# Side-chain changes in a minibinder against a haloacid dehalogenase

The target is a haloacid dehalogenase from the Parcubacteria group.

Target sequence: MVKIIIWDFMRTLYDPDHRKMMPFAKKAVKSAEIKGYTNILVSKNTKDKVGLDTVEILKASGMDKMFASILINDQKDEGIFQKIVDDYKPILSQSYVVSDRAATDIWLGKKFGLRTIWYRNGKFKDELAEEGYEPEVTVVSLKAVAEII

Starting binder sequence: EEEEEEEEEEEEELLEKVKAIYARYGGIPAVYELKISDGLLFIRTKNFLQIFKPPSSSSSSDNDDFLSMVDKILKSIYNDDQQ

The two are predicted to dock like this:
């Protein structure tokens, strides 16, 4: 009987353009842990502009041990979300996806019956959701995530 | 200093238990990296890398639950490789 939060990494928790965590990223993840969520990070197998990967960035930011699991895959697809659901068997109606990508991670969250929080910020702030797959909640600051979950 | 050494010993014990699970399947060719680094367990296949935070060493019940999850994941990889 587990409630989870699936966090996207690039442009959700980490700003690769300025090479720093998004404002309130660490606090949001910690707030989820305090509220009894299992934090799971899903990241593409990519690097920031100076060649640091997700694990290196998390370690440098003191966040590498803030997740029960980190999944790194070349693509974020149905397979990775199915694996998370199979691994954790979460209470879907009490579990969340948080991402800046309305057309990918949020879409996948809706497809799997997870609750969805779109972090409308930066490069993808005007990305359109597919009809029927709109995010449940939209935030412009990660500070708001702790209040929603 | 003592806390850091104690953590490394606990990590080595945990890795030995994970390797025992791996060996129980006769080895799993699809897993080409199985290690603990900086307190995190890495399981790498050609398709993905999954990294786990082990539970606190102070709870044997949590360790058993963690190892059970690792067993299920390794079994899944093994079964997929057998097809």
């Amino acid at each position: 009987m587990v409630k989870i939060i699936i966090w996207d990494f690039m442009r959700t928790l980490y700003d690769p353009d300025h090479r720093k965590m998004m404002p309130f990223a660490k606090k949001a993840v910690k707030s989820a842990e305090i509220k009894g969520y299992t934090n799971i990070l899903v990241s593409k197998n990519t690097k920031d502009k100076v060649g640091l990967d997700t694990v290196e960035i998390l370690k440098a930011s003191g966040m590498d041990k803030m997740f029960a699991s980190i999944l790194i895959n070349d693509q974020k697809d149905e397979g990775i979300f199915q694996k998370i659901v199979d691994d954790y068997k979460p209470i879907l109606s009490q579990s969340y996806v948080v991402s800046d990508r309305a057309a990918t991670d949020i879409w996948l969250g809706k497809k799997f019956g997870l609750r969805t929080i779109w972090y409308r910020n930066g490069k993808f702030k005007d990305e359109l959701a597919e009809e029927g797959y709109e995010p449940e909640v939209t935030v412009v600051s990660l500070k708001a995530v702790a209040e929603i979950i | 200093e003592e806390e850091e050494e104690e953590e490394e010993e606990e990590e080595e014990e945990l890795l030995e238990k994970v390797k025992a699970i791996y060996a129980r399947y006769g080895g799993i060719p699809a897993v080409y990296e199985l290690k603990i680094s900086d307190g995190l367990l890495f399981i790498r296949t050609k398709n993905f890398l999954q990294i786990f935070k082990p539970p606190s060493s102070s709870s044997s019940s949590d360790n058993d639950d963690f190892l059970s999850m690792v067993d299920k994941i390794l079994k899944s990889i093994y079964n997929d490789d057998q097809q």

All structures and binding outcomes described here are computed predictions, not measurements.

## The pairing strand and its neighbour

In the first step, Q50L is predicted to be a large loss for binding. Binder Q50 lies on the third strand, which pairs with a strand of the target. It hydrogen-bonds to target S69, K83 and D87 and rests against L71. With leucine, the binder cannot be placed reliably on the target. Leucine is similar in size but has no polar group, so it probably leaves these partners unsatisfied.

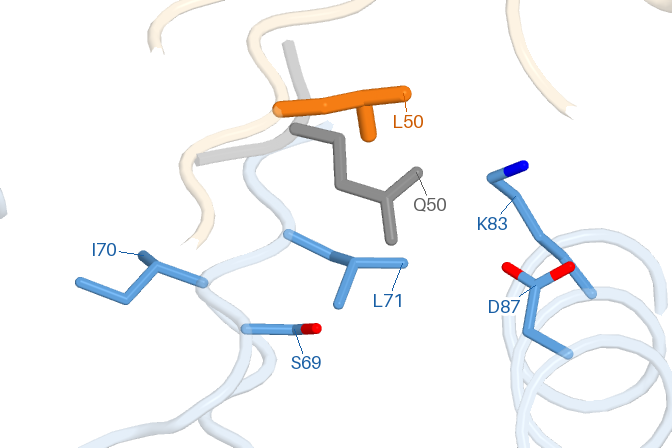
Q50L with target S69, I70, L71, K83 and D87, showing the old side chain in gray, the new one in orange and target residues in blue. Here and below, any dashes link polar atoms that lie close in one sampled model; the discussion ignores those that don't recur across predictions.

When Q50H is put into the binder, predicted affinity for the target falls sharply. Again, no dependable bound structure emerges. Histidine can donate and accept hydrogen bonds, so polarity alone seems insufficient: the site appears to need the reach and geometry of the glutamine amide. The starting design remains the incumbent.

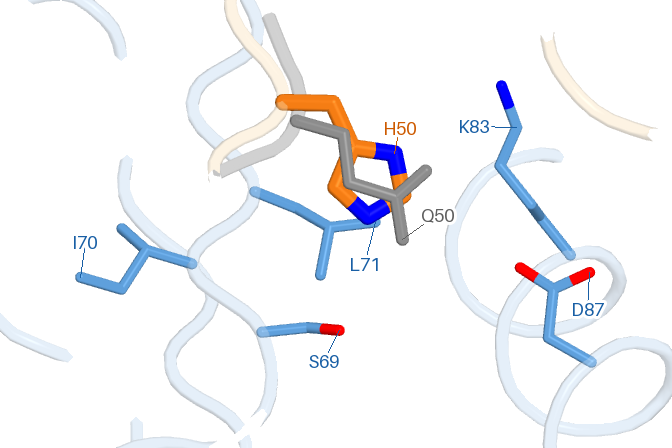
Q50H with target S69, I70, L71, K83 and D87.

With L40Y, binding is expected to decrease greatly relative to the incumbent. Binder L40, on the second strand, lies against the target loop residues D64 and K65. The tyrosine variant has no trustworthy bound arrangement, perhaps because a long, rigid ring does not fit where leucine does.

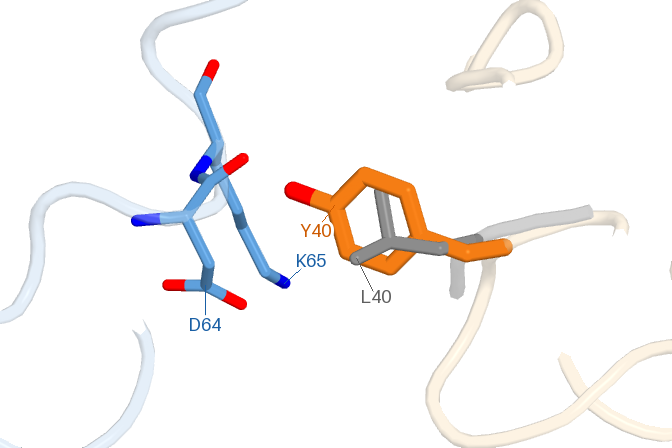
L40Y with target D64 and K65.

## The second helix and the contacts with the target loop

The K72R variant is predicted to bind the target better and becomes the incumbent. Binder K72, on the second helix, makes no consistent target contact, whereas arginine hydrogen-bonds to the backbone of target D87. Its longer reach and broad guanidinium group may account for this, although it also comes near the like charge of target K89. Elsewhere, binder D38 gains a salt bridge with target K65 and approaches the acidic D64, while binder L40 eases away from D64.

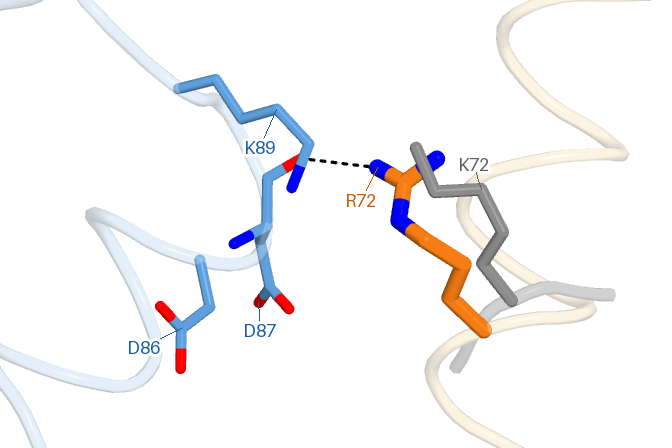
K72R with target D86, D87 and K89.

As a variant of the incumbent, K53E is predicted to be a much weaker binder. Binder K53, just beyond the pairing strand, lies along target K65, hydrogen-bonds to its backbone and pairs backbone to backbone with target A68. With glutamate, the position of the binder is uncertain. A shorter, acidic side chain probably cannot reproduce lysine's fit here, and it may be repelled by target D64.

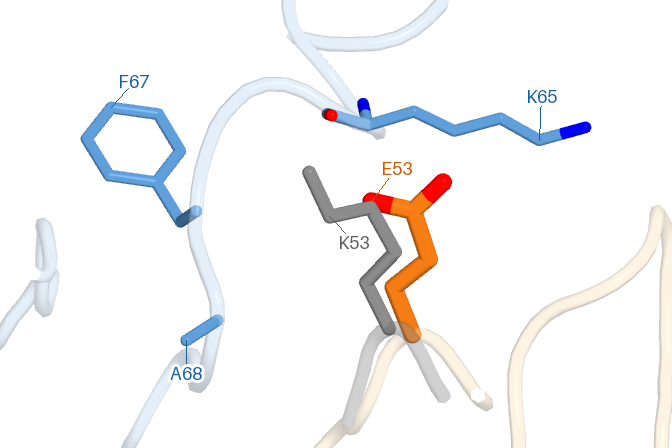
K53E with target K65, F67 and A68.

L40Y, now tested with R72 present, is a large predicted loss for binding. In this incumbent, binder L40 only grazes target D64 and K65, yet tyrosine again leaves the complex poorly defined. Such light contacts do not explain the size of the loss. Crowding, at the interface or within the binder, is one possibility.

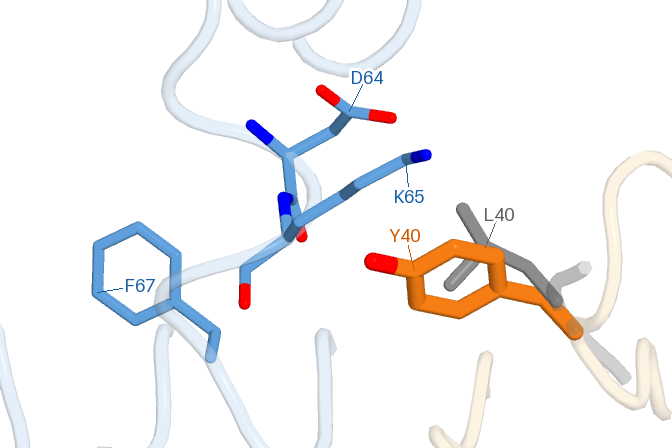
L40Y with target D64, K65 and F67.

Putting M69F into the binder raises its predicted affinity, and the change is carried forward. On the binder's second helix, methionine and phenylalanine both sit against target D87 and Y88. The partners are the same, so the benefit may come from a broader, more rigid surface meeting the target tyrosine. Binder D38 meanwhile loses both its salt bridge with target K65 and its unfavorable closeness to D64.

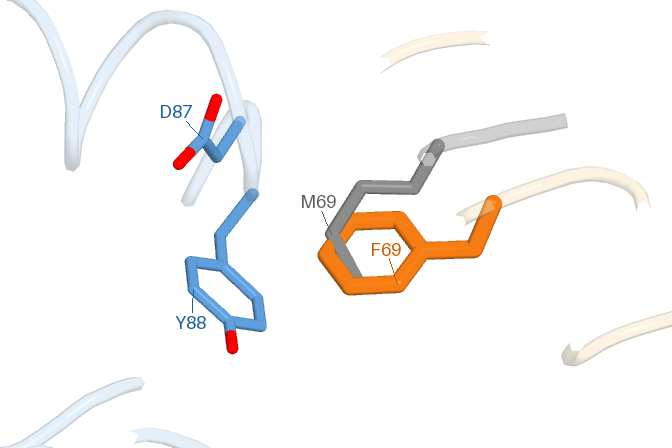
M69F with target D87 and Y88.

## The interface around the target helix

Once F48H is introduced, binding is expected to drop far below that of the incumbent. Binder F48, in the loop leading into the pairing strand, leans on target K83. Histidine instead turns to target N73, touching it and forming a hydrogen bond. Binder Q50 also loses its hydrogen bonds to target S69 and K83 and its contact with L71. This suggests that the phenyl ring helps hold the neighbouring polar network in place.

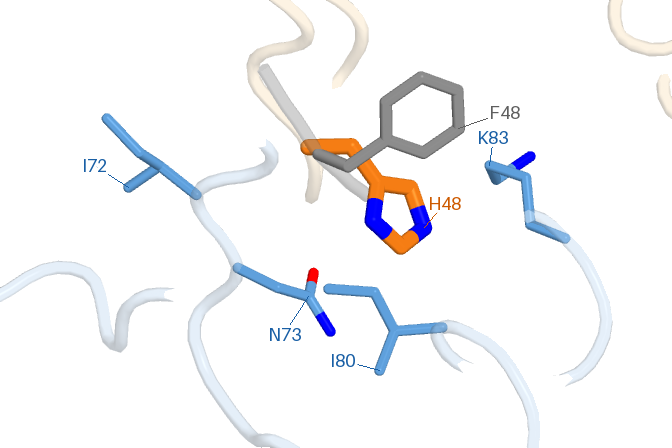
F48H with target I72, N73, I80 and K83.

The R72H variant is predicted to bind about as well as the incumbent, which keeps arginine. Histidine exchanges the hydrogen bond to the backbone of target D87 for one to the backbone of D86. It also rests on D87 and avoids the charge repulsion near target K89. Either side chain thus engages the backbone of this helix, which the original lysine does not do consistently.

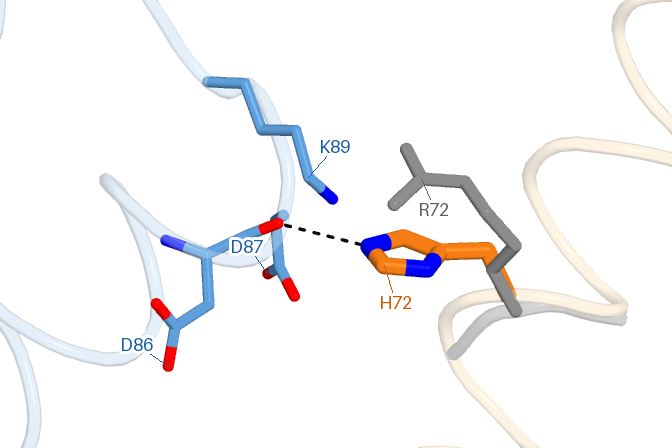
R72H with target D86, D87 and K89.

## The first strand

As a variant of the incumbent, K35A is predicted to be an equally effective binder and is not adopted. Position 35 is on the binder's first strand, and neither lysine nor alanine makes a lasting contact with the target. The long, charged side chain appears dispensable for the interface.

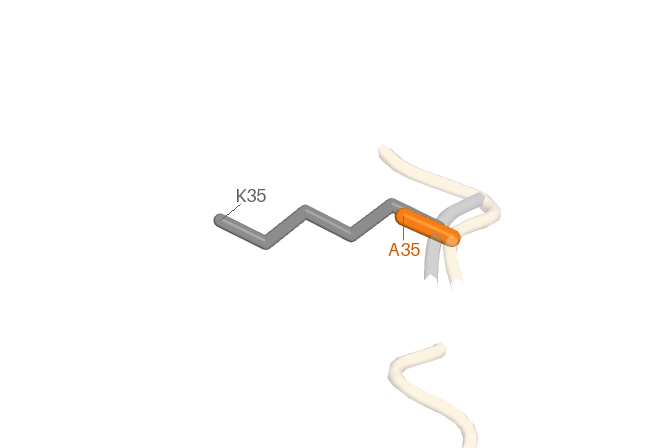
K35A, with no target residue close enough to be drawn.

## The aromatic contacts and the ends of the pairing strand

F69V is predicted to be a major loss for binding. Binder F69 spans target D87 and Y88, but valine reaches only Y88. Binder I51 gains a backbone hydrogen bond to target S69, while binder K53 loses its bond to the backbone of target K65. Hydrophobicity alone is evidently not enough: valine probably covers too little surface, and its branching is poorly suited to a helix.

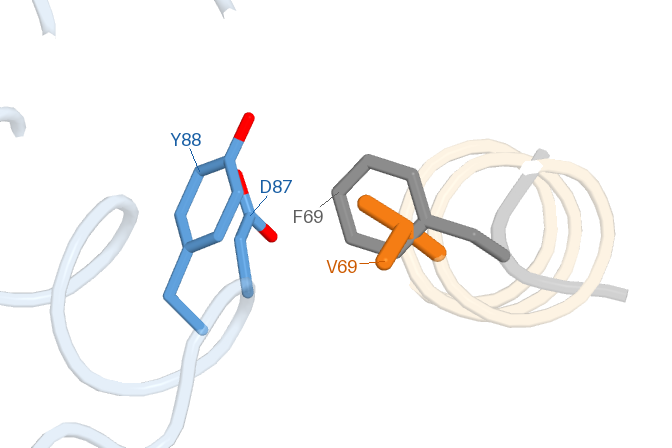
F69V with target D87 and Y88.

When F48N is placed in the binder, predicted affinity falls steeply. Asparagine gives up the contact with target K83 and hydrogen-bonds to target N73 and the backbone of I72. Binder N47 also comes to lie against target D74 and pairs with its backbone. However, binder Q50 loses its hydrogen bonds to target S69 and D87. As with histidine, new polar contacts in the loop seem to come at the expense of more valuable ones.

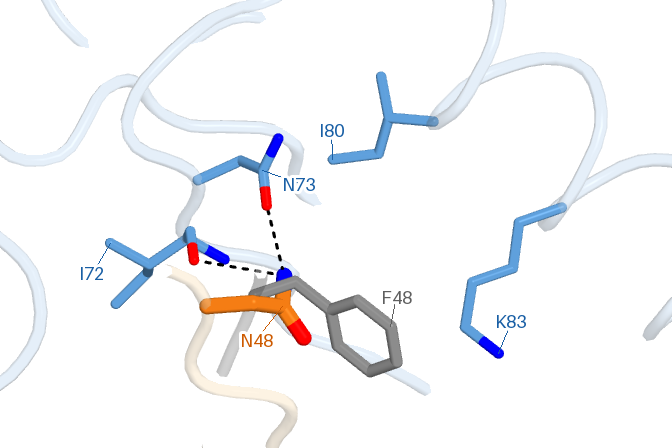
F48N with target I72, N73, I80 and K83.

With F48D, binding is expected to decrease relative to the incumbent. Aspartate touches target N73 and forms a salt bridge with K83, and binder N47 gains a backbone hydrogen bond to N73. Binder Q50 loses its hydrogen bonds to target S69, K83 and D87. The salt bridge may explain why the decline is milder than with histidine or asparagine, but it does not appear to make up for the phenyl ring.

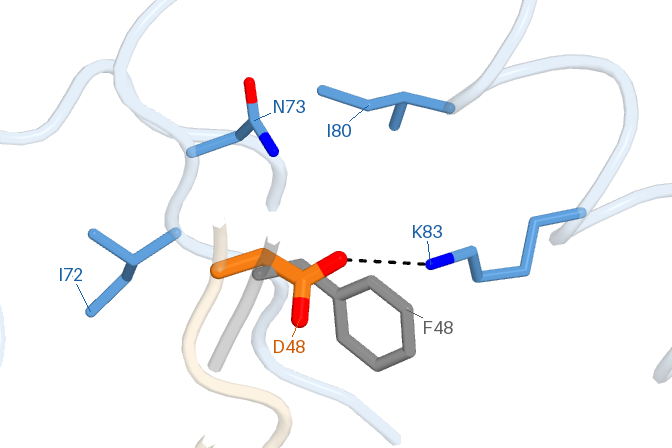
F48D with target I72, N73, I80 and K83.

The K53F variant is predicted to bind the target far worse. Phenylalanine settles against target D64, F67 and I70, abandoning lysine's contacts with target K65 and the backbone pairing with A68. Together with the glutamate result, this suggests that the position depends on a long, flexible hydrogen-bond donor, for which added hydrophobic contact is no substitute.

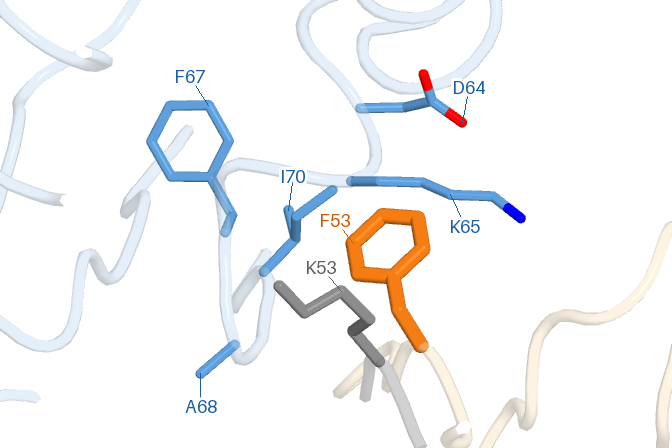
K53F with target D64, K65, F67, A68 and I70.

As a variant of the incumbent, F52L is predicted to be a stronger binder and takes its place. Binder residue 52, on the pairing strand, lies against target S69 both before and after the change. The contacts therefore do not explain the gain, though the smaller leucine may let the strands sit together more comfortably.

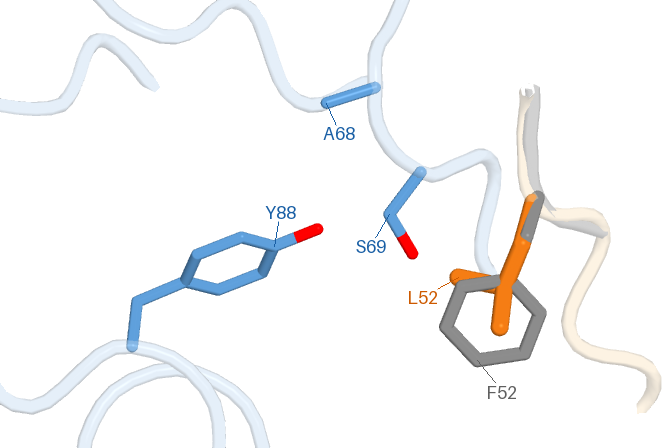
F52L with target A68, S69 and Y88.

F48W is predicted to be binding-neutral, so phenylalanine stays. Tryptophan preserves the contact with target K83 and extends to I80, and the hydrogen bonds of binder Q50 survive. Set beside the polar replacements, this supports a preference for a large, hydrophobic ring over the aliphatic part of the target lysine. The extra bulk brings no clear advantage.

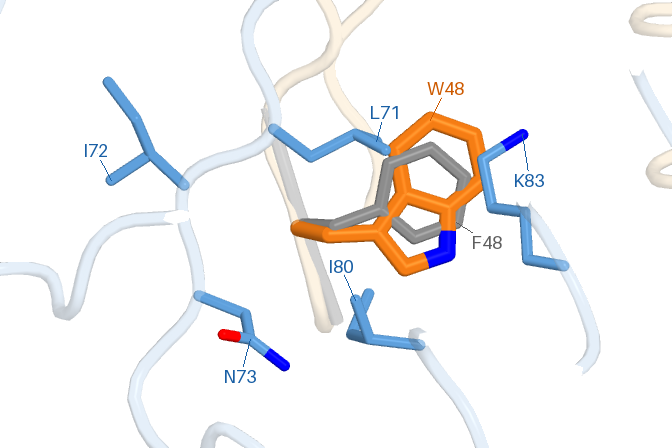
F48W with target L71, I72, N73, I80 and K83.

## The rim of the interface

When S76N is put into the binder, predicted affinity holds, and the incumbent is retained. Binder S76, on the second helix, has no persistent target contact, and asparagine merely brushes target D86 and D87. So glancing a contact probably contributes little.

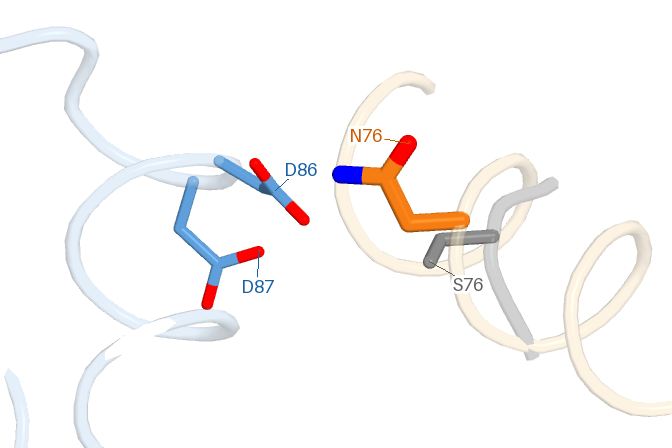
S76N with target D86 and D87.

With K35A made in the L52 background, binding is expected to stay level with the incumbent. Neither side chain at binder position 35 engages the target. Binder L40 loses its contact with target K65, without evident cost. The change is not kept.

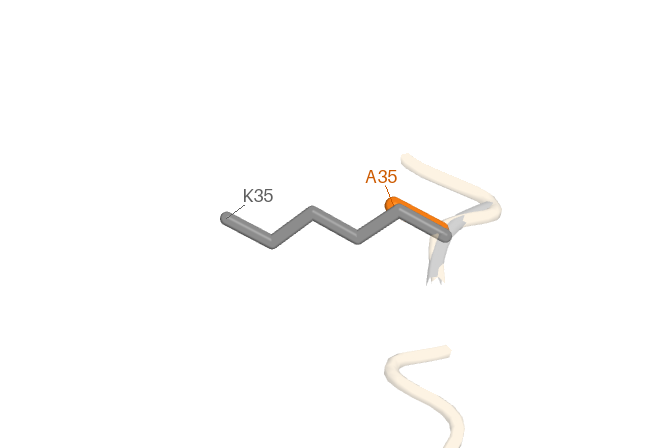
K35A, with no target residue near enough to appear.

The N47G variant is predicted to bind about as well as the incumbent and does not replace it. Binder N47, in the loop before the pairing strand, only skims target I72 and N73. Glycine pairs backbone to backbone with target D74, perhaps helped by its flexibility. Binder F48 gains contacts with target L71, N73 and I80, while binder D38 no longer rests against target K59. These shifts yield no net benefit.

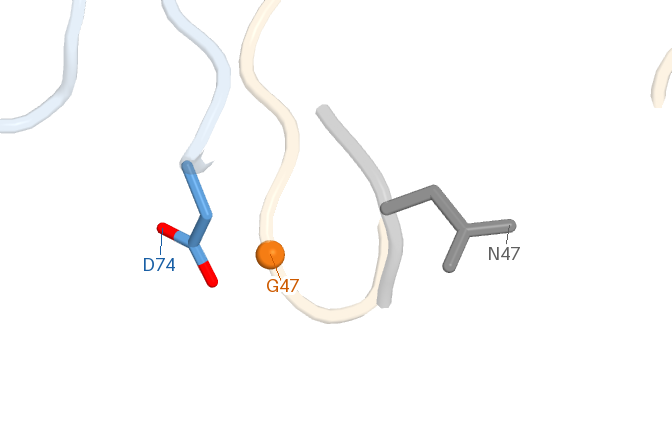
N47G with target D74.

## The resulting design and what the target favors

The best design overall carries F52L+M69F+K72R. Its interface is modelled with confidence, and it is predicted to bind far better than the starting design.

Final binder sequence: EEEEEEEEEEEEELLEKVKAIYARYGGIPAVYELKISDGLLFIRTKNFLQILKPPSSSSSSDNDDFLSFVDRILKSIYNDDQQ

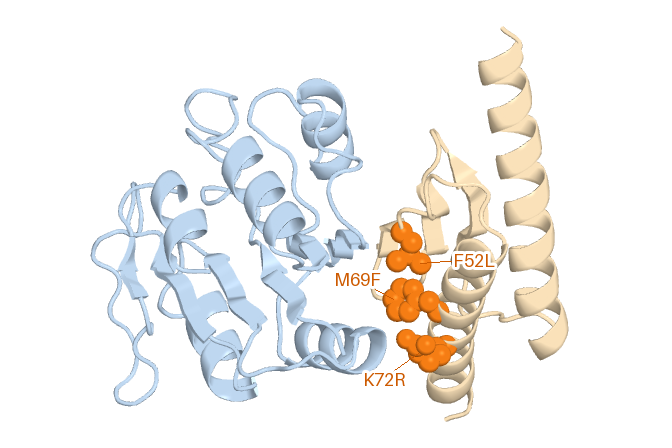
The whole final complex, with the target in pale blue, the binder in pale orange and the side chains changed by F52L+M69F+K72R as orange spheres.

The predictions favor a binder that extends the target's sheet, with binder L49, I51 and K53 pairing through their backbones with target I72, I70 and A68. Along this stretch, they favor glutamine at 50 to link target S69, K83 and D87, leucine over phenylalanine at 52, and lysine at 53 to engage target K65. Position 48 does best with phenylalanine or tryptophan against target K83. Beside the strand, binder D38 forms a salt bridge with target K59, and L40 meets the target loop at D64 and K65.

On the binder's second helix, the predictions favor phenylalanine at 69 against target D87 and Y88, and arginine or histidine at 72 to hydrogen-bond to the target backbone. Binder I73 adds a further contact with target D87. Binder positions 35, 47 and 76 tolerate the replacements tested.

The predictions disfavor leucine or histidine at 50, smaller polar residues at 48, glutamate or phenylalanine at 53, tyrosine at 40 and valine at 69. Above all, they argue against gaining a hydrogen bond or salt bridge at the edge of the site if it disturbs the network around binder Q50.